The target is a Mur ligase C-terminal domain-containing protein from unclassified Elusimicrobiota. Its sequence, possibly a single domain of the protein, is: MLEDMTRFVLKTDRESLPVKLHLLGRHNVYNALAAIACATAGGTPMCSAVEGVETLKNVPGRLERVDLGQDFRLFVDYAHTDAALENVLSNLKLMPHNRLITVFGCGGDRDRTKRGPMGKVSCSFSDKVIVTDDNPRTEDPAQIFSDIELGIKGDFENYEIIPGRKEAINKAVALAAKGDIILIAGKGHENYQVLKDGAIHFSDTETAAEAIKNKSGG

The site combines a helical face rich in small, nonpolar residues, an adjoining strand, and loops bearing charged and aromatic side chains. The starting design is a 65-residue minibinder with three helices and a short strand: HYDADLDDIMSIFLAVSPVKYSPEQYEEIYDMMEELVEPQEKDEDAIAEVVRKYNGIPMTVELLD

Modelled complex:
Amino acid sequence: MLEDMTRFVLKTDRESLPVKLHLLGRHNVYNALAAIACATAGGTPMCSAVEGVETLKNVPGRLERVDLGQDFRLFVDYAHTDAALENVLSNLKLMPHNRLITVFGCGGDRDRTKRGPMGKVSCSFSDKVIVTDDNPRTEDPAQIFSDIELGIKGDFENYEIIPGRKEAINKAVALAAKGDIILIAGKGHENYQVLKDGAIHFSDTETAAEAIKNKSGG
Amino acid sequence: HYDADLDDIMSIFLAVSPVKYSPEQYEEIYDMMEELVEPQEKDEDAIAEVVRKYNGIPMTVELLD
Repeated sequence: MLEDMTRFVLKTDRESLPVKLHLLGRHNVYNALAAIACATAGGTPMCSAVEGVETLKNVPGRLERVDLGQDFRLFVDYAHTDAALENVLSNLKLMPHNRLITVFGCGGDRDRTKRGPMGKVSCSFSDKVIVTDDNPRTEDPAQIFSDIELGIKGDFENYEIIPGRKEAINKAVALAAKGDIILIAGKGHENYQVLKDGAIHFSDTETAAEAIKNKSGG
Repeated sequence: HYDADLDDIMSIFLAVSPVKYSPEQYEEIYDMMEELVEPQEKDEDAIAEVVRKYNGIPMTVELLD
């Protein structure tokens, strides 16, 4: 059996480090370069960042499954543009499923032109959509929801706005029936939510796991 | 694809960084990476250039077939 990998040398003015990358595709060589550079700028030793990259078999937080034995599938993904959402949702629709339920939001103080299209893609590909907060930052969440609705109001009726992200995830899990797929998009494995007055701890994975445990009685 | 590359970069970065960054630090890194993948166009040379400006260290890649 062949083990697929890309081998390259990371060169700086002071060192050359061989890298064995298990992530496939030439594009992931440059994705890994960018990630290593960011990690080293943040204080991670370059050799440690390289070792970390070499252990990856997949891109973390891309369709990461949350499975506690429930009879529906739940995925967490980093997709936060209309194109990224379309790619993820089109792949999920190819899987056997009952309904596809999508939870998403848009970041505040960010490009507003993607908000309507993200709503349209979500509603077009999903059986139900819950629109909620992502990182509202300093922007009024109601304005963000209004921008998303510009792409879907009048054309779609399969969406609901639930401003609190925890409440939205709880609702999606409560709605889930056997064979459903839930996608929670936008944050991947981020562990924070940026609000007007600062960041709080928030993980989609932790929140979903808690919701699943509570649904099963406890 | 532009947005897929940014998502992949950030996911890899978070996975290989054992140091816990403040949310503000993560936001700064996200903003830097977003500049790499401007909505109109991106390429690998632009990514390397912005990384060099951010890190202060020139970094290049030599592929080994």

All structures, and the direction of every change in binding, come from computation and have not been checked by experiment. The starting sequence serves as the first working design.

Round 1 changes binder Ser11 to Asn, Glu44 to Arg and Pro58 to Leu. Ser11 hydrogen-bonds to the backbone of target Pro60, Glu44 rests on target Tyr30, and Pro58 grazes target Lys11 through Asp13. The combination is predicted to be neutral and is not kept. Asn11 retains the hydrogen bond and reaches target His189, Arg44 moves to target His27, and Leu58 stays peripheral. Contacts lost elsewhere may offset the additions.

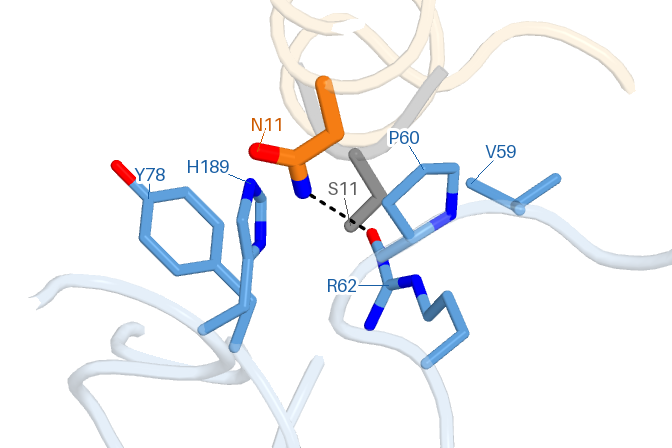
Binder Ser11 to Asn, with the old side chain gray, the new one orange, and target residues including Pro60 and His189 blue. The close-ups each come from a single predicted structure, whose polar contacts are dashed; some don't hold up in repeat predictions, and the text doesn't count them.

Round 2 changes Ile12 to Thr, Phe13 to Val and Leu14 to Val in the binder's first helix. Ile12 sits among target Leu23, Asn31, Ala35 and Leu56; Phe13 covers target Ala35, Cys38 and Ala39; Leu14 meets target His189. These replacements are expected to reduce affinity and are dropped. The new residues cannot be placed reliably, but smaller side chains would plausibly leave this mostly nonpolar face underfilled.

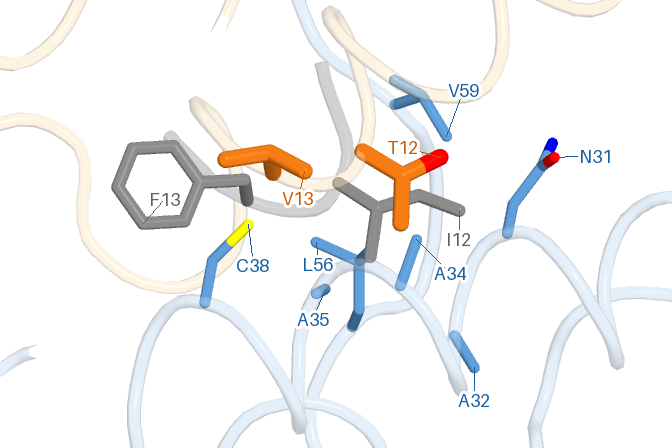
Binder Ile12 to Thr and Phe13 to Val, near target Asn31, Ala35, Cys38 and Leu56.

Round 3 changes binder Ile12 to Phe and Phe13 to Leu on that same face, plus Asp31 to Arg, where the aspartate forms a salt bridge with target Arg110. The set is computed to be unfavorable. Its pose is uncertain; altered packing and repulsion between the arginines are both possible causes.

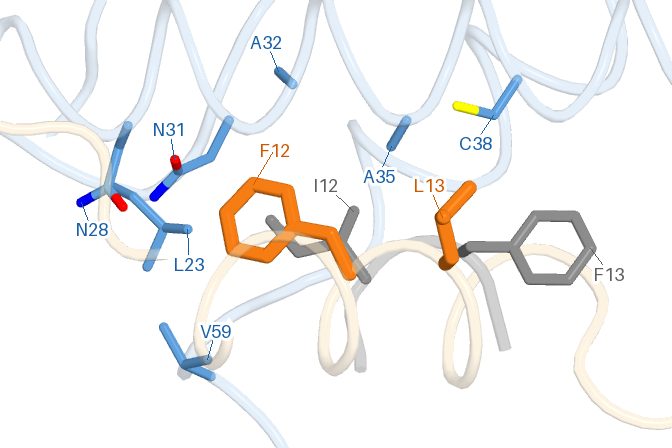
Binder Ile12 to Phe and Phe13 to Leu, near target Leu23, Asn31, Ala35 and Cys38.

Round 4 changes binder Asp3 to Pro at a loop position with no persistent target contact. The replacement is predicted to be neutral. Proline only brushes target His27, consistent with a position that contributes little.

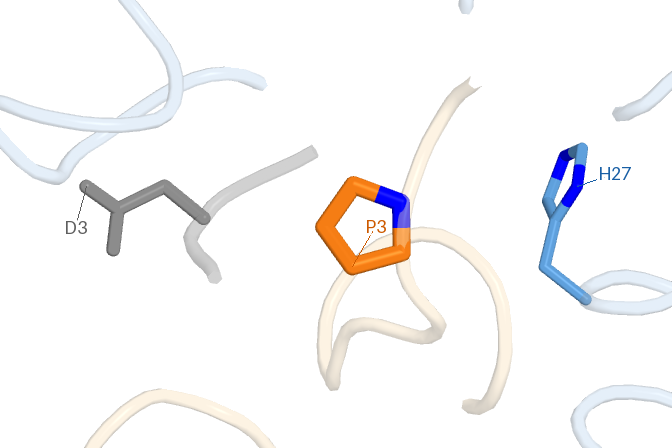
Binder Asp3 to Pro beside target His27, with the old binder overlaid on the new pose.

Round 5 changes binder Leu64 to Phe. Just past the binder's strand, the leucine pairs its backbone with target Arg7 and lies against Arg7, Phe8 and Val9. Affinity is expected to stay about the same. The phenylalanine's placement is unresolved, though a contact made partly through backbone could tolerate different side chains.

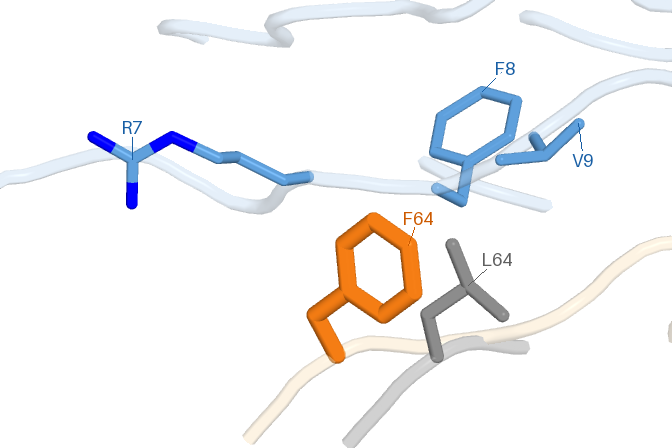
Binder Leu64 to Phe beside target Arg7, Phe8 and Val9.

Round 6 changes binder Glu44 to Asp, Glu62 to Ile and Leu64 to Gln. Glu44 touches target Tyr30, Glu62 pairs with the backbone of target Val9 and forms a salt bridge with target Lys11, and Leu64 lies along the same target strand. Together they are predicted to be neutral. No dependable pose emerges, but isoleucine cannot form the salt bridge, so that interaction seems dispensable or compensated here.

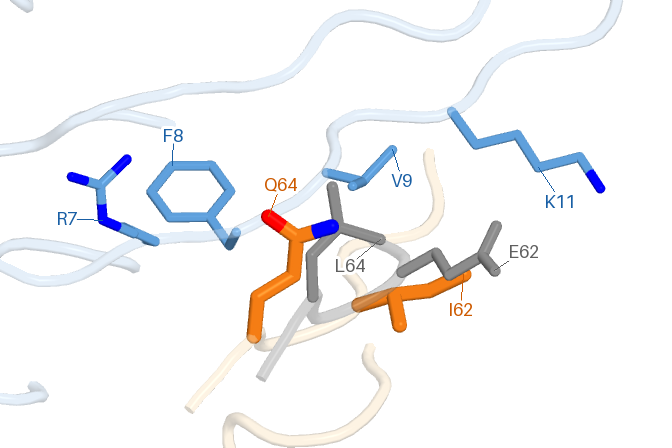
Binder Leu64 to Gln and Glu62 to Ile along target Arg7, Phe8, Val9 and Lys11.

Round 7 changes Glu27 to Asn in the binder's second helix, where the glutamate forms salt bridges with target Arg110 and Arg137. The computed effect is negligible. Asparagine hydrogen-bonds to both arginines, suggesting that an uncharged polar partner suffices.

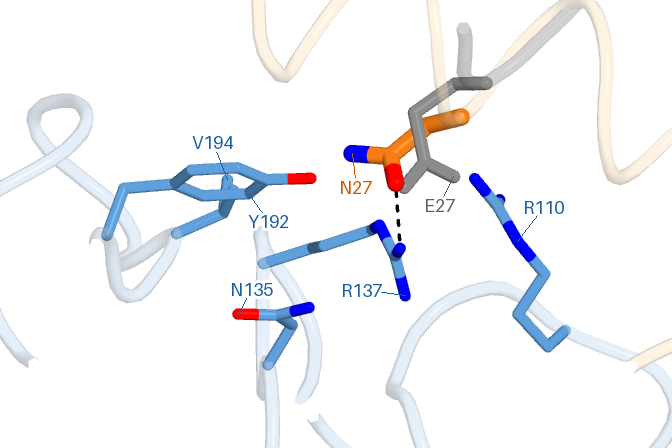
Binder Glu27 to Asn near target Arg110 and Arg137.

Round 8 changes only binder Phe13 to Ile, over target Ala35, Cys38 and Ala39. This is predicted to be deleterious, and the starting sequence remains the working design. The new geometry is uncertain, but a broad ring may cover these small residues better than a branched aliphatic group. That would also fit the valine and leucine variants, although both came with other replacements.

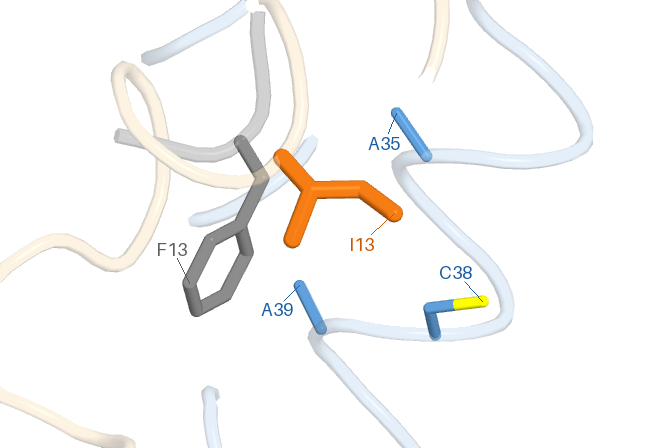
Binder Phe13 to Ile near target Ala35, Cys38 and Ala39.

Round 9 changes Ala15 to His in the binder's first helix, where alanine touches target Pro60. The replacement is computed to be strongly favorable and enters the working design. Histidine lies against target Gly52 and Leu56 and hydrogen-bonds to the Gly52 backbone and to Thr55. Its ring probably helps by supplying reach and polar atoms that a methyl group lacks, outweighing the lost contact between binder Tyr30 and target His80.

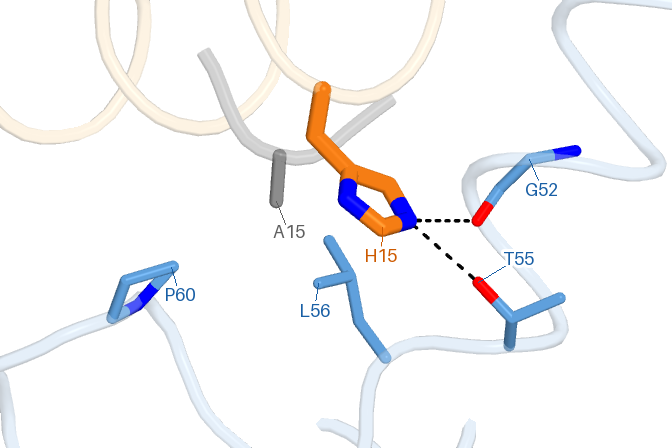
Binder Ala15 to His among target Gly52, Thr55, Leu56 and Pro60.

Round 10 changes binder Asp5 to Tyr, Asp8 to Glu and Asp43 to Met. Asp5 hydrogen-bonds to target Asn31, Asp8 touches target Val59 and forms a salt bridge with target Arg62, and Asp43 skims target Tyr30. The set is expected to reduce affinity and is discarded. Tyr5 shifts to target His27, Glu8 keeps the salt bridge and bonds to Asn31, and Met43 meets target Arg26, His27 and Tyr30. Other contacts come and go, and none clearly explains the result.

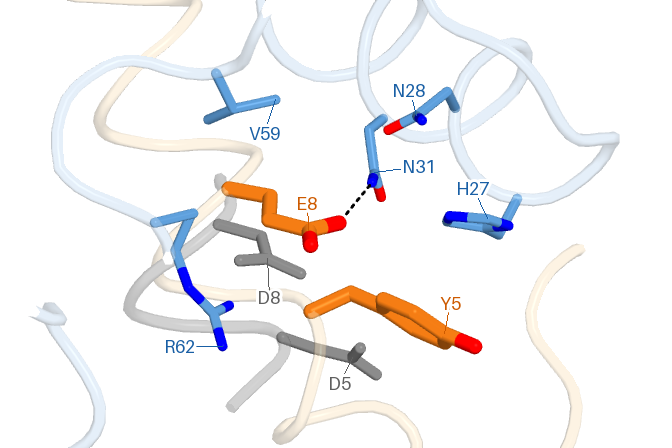
Binder Asp8 to Glu and Asp5 to Tyr near target His27, Asn31 and Arg62, with the old binder overlaid on the new pose.

Round 11 changes binder Asp5 to Ser, at the loop position bonded to target Asn31. It is predicted to be neutral and is not retained. Serine makes only glancing contact with Asn31, so that hydrogen bond appears to matter little.

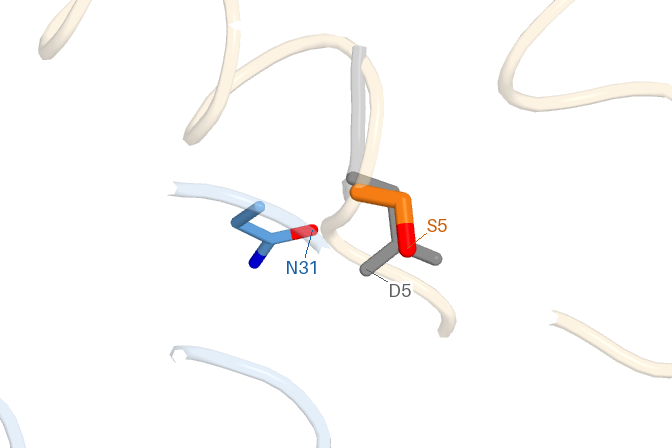
Binder Asp5 to Ser beside target Asn31, with the old binder overlaid on the new pose.

Round 12 changes binder Asp7 to Gly, Glu44 to Asp and Leu63 to Val. In the working design, neither acidic residue holds a steady target contact, while Leu63 touches target Phe8. The combination is predicted to be beneficial and is carried forward. Asp44 hydrogen-bonds to target Tyr30, Gly7 grazes target Tyr78 and His80, and Val63 lightly meets target Arg7, Phe8 and Val29. The new bond may contribute, but Asp44 also appears in the neutral set of round 6 and cannot take sole credit.

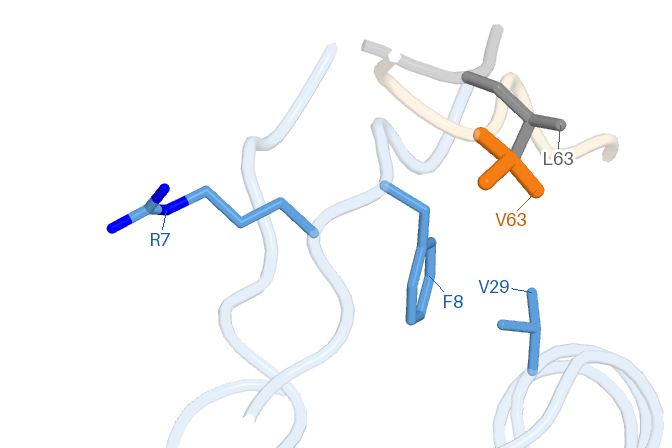
Binder Leu63 to Val near target Arg7, Phe8 and Val29, with the old binder overlaid on the new pose.

Round 13 changes binder Asp8 to Trp, where the aspartate contacts target Val59 and pairs with target Arg62. This is computed to be strongly unfavorable and is dropped. Tryptophan reaches target Leu23 and Val59, but the salt bridge disappears and binder Leu14 leaves target His189. Lost charge pairing, excess bulk or both probably outweigh the added nonpolar contact.

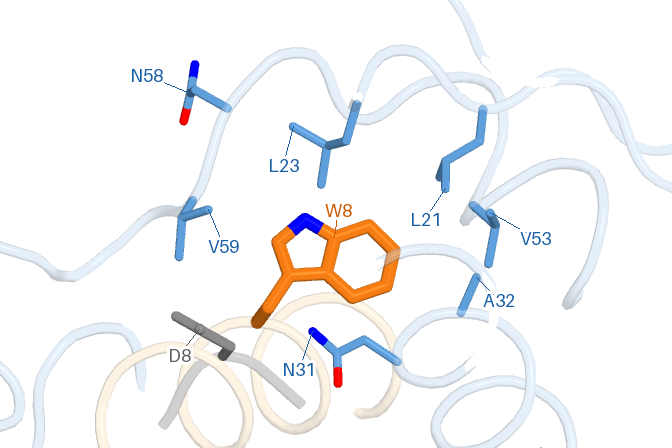
Binder Asp8 to Trp near target Leu23, Asn31 and Val59.

Round 14 changes binder Tyr2 to Pro, Ser11 to Ala and Ile47 to Met. Tyr2 has no stable target partner, Ser11 bonds to the backbone of target Pro60 and touches target Tyr78, and Ile47 rests on target Tyr30. Predicted to be deleterious, the set is left behind. Pro2 remains unengaged, Met47 adds target Leu33, and Ala11 retains only packing against Pro60. Losing the serine hydroxyl is a plausible cause, though it is not tested alone.

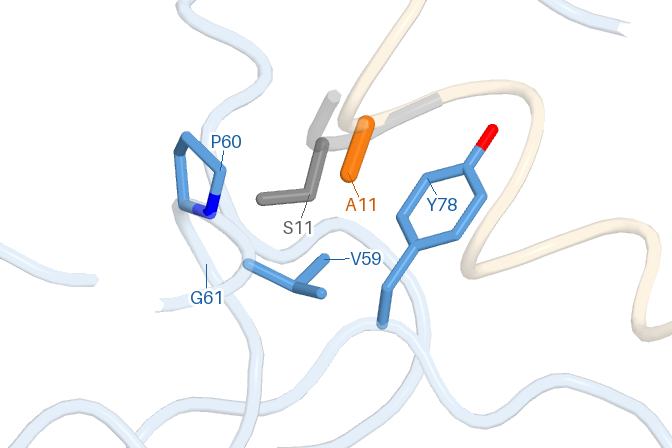
Binder Ser11 to Ala near target Pro60 and Tyr78.

Round 15 changes binder Gly7 to Tyr, Leu14 to His and Pro58 to Thr. Gly7 skims target Tyr78 and His80, Leu14 contacts target His189, and Pro58 sits loosely by target Lys11 through Asp13. These replacements are expected to enhance affinity and join the working design. Thr58 hydrogen-bonds to target Asp13 through both backbone and side chain, while Tyr7 only brushes Tyr78 and His14 has no lasting contact. Threonine offers a backbone NH and a hydroxyl that proline lacks, which may account for part of the shared gain.

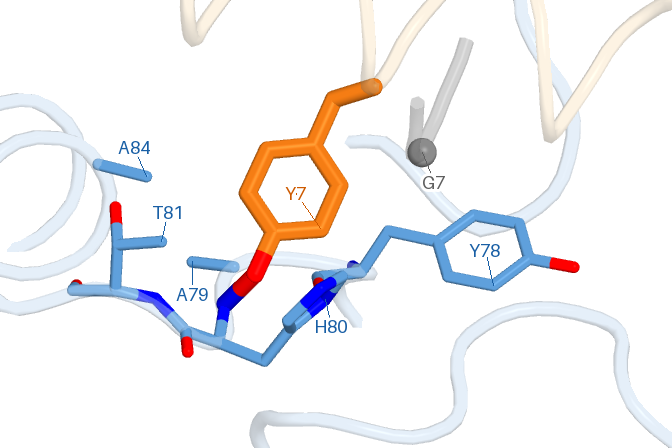
Binder Gly7 to Tyr near target Tyr78 and His80.

Round 16 changes binder Tyr21 to Ser, Met33 to Gln and Leu64 to Ala. Tyr21 covers target Gly42, Met33 meets target Cys38, and Leu64 runs along target Arg7 through Val9. The set is predicted to be strongly deleterious and is rejected. The new positions are uncertain, but removing nonpolar surface at several separate patches is a likely cause.

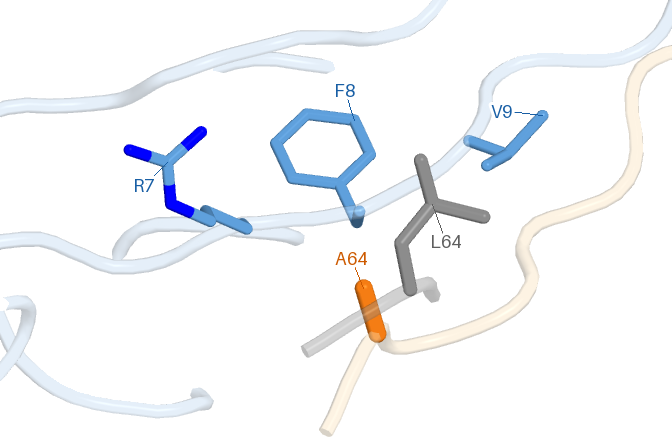
Binder Leu64 to Ala beside target Arg7, Phe8 and Val9.

Round 17 changes binder Met10 to Ser, Pro18 to Lys and Pro39 to Ala, none of which steadily contacts the target in the working design. The combination is computed to be favorable and is kept. Lys18 lies against target Thr44 and hydrogen-bonds to it through the lysine backbone, while neighboring binder Val19 gains contact with target Gly43. Ser10 and Ala39 remain unengaged. Removing prolines may let the loop settle and the second helix form more readily, though the contributions cannot be separated.

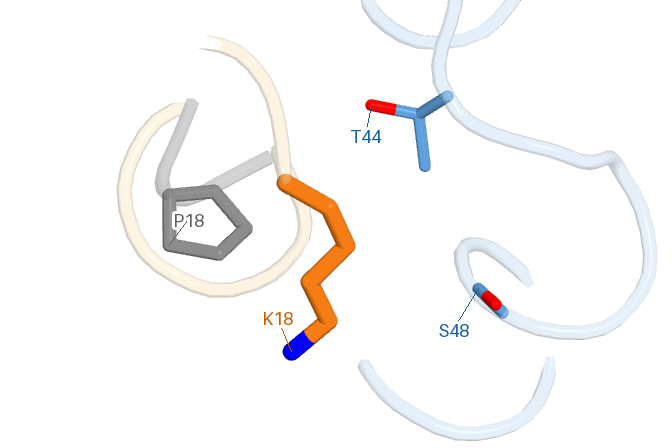
Binder Pro18 to Lys near target Thr44 and Ser48, with the old binder overlaid on the new pose.

This working design is the best overall, with a confidently modelled interface and affinity expected to be greatly enhanced over the start. It carries Tyr7, Ser10, His14, His15, Lys18, Ala39, Asp44, Thr58 and Val63: HYDADLYDISSIFHHVSKVKYSPEQYEEIYDMMEELVEAQEKDDDAIAEVVRKYNGITMTVEVLD

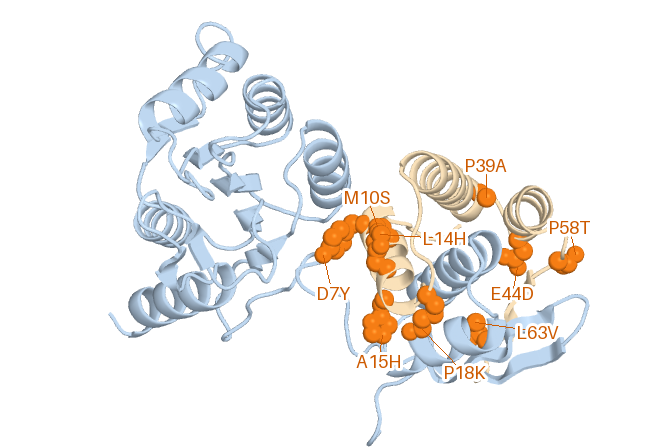
The final complex, with the target pale blue, the binder pale orange, and side chains that differ from the start as orange spheres.

Against this target, the predictions favor a first binder helix that lays nonpolar Ile9, Ile12 and Val16 and aromatic Phe13 across the helical face. The clearest single gain is binder His15, which combines packing with hydrogen bonds at target Gly52 and Thr55. Binder position 8 favors a small acidic side chain facing target Arg62, and Tyr7 also rests against that arginine in the final model.

Around this core, the predictions favor backbone pairing of binder residues 60, 62 and 64 with the target strand. With support only from grouped replacements, they also favor hydrogen-bonding residues instead of proline at binder positions 18 and 58, Asp44 facing target Tyr30, and retaining the large side chains of Tyr21 and Met33. Binder positions 3, 5, 27 and 64 tolerate the single replacements tried. The predictions argue against aliphatic substitutes for Phe13, a bulky uncharged residue at position 8, and trimming several nonpolar contacts at once.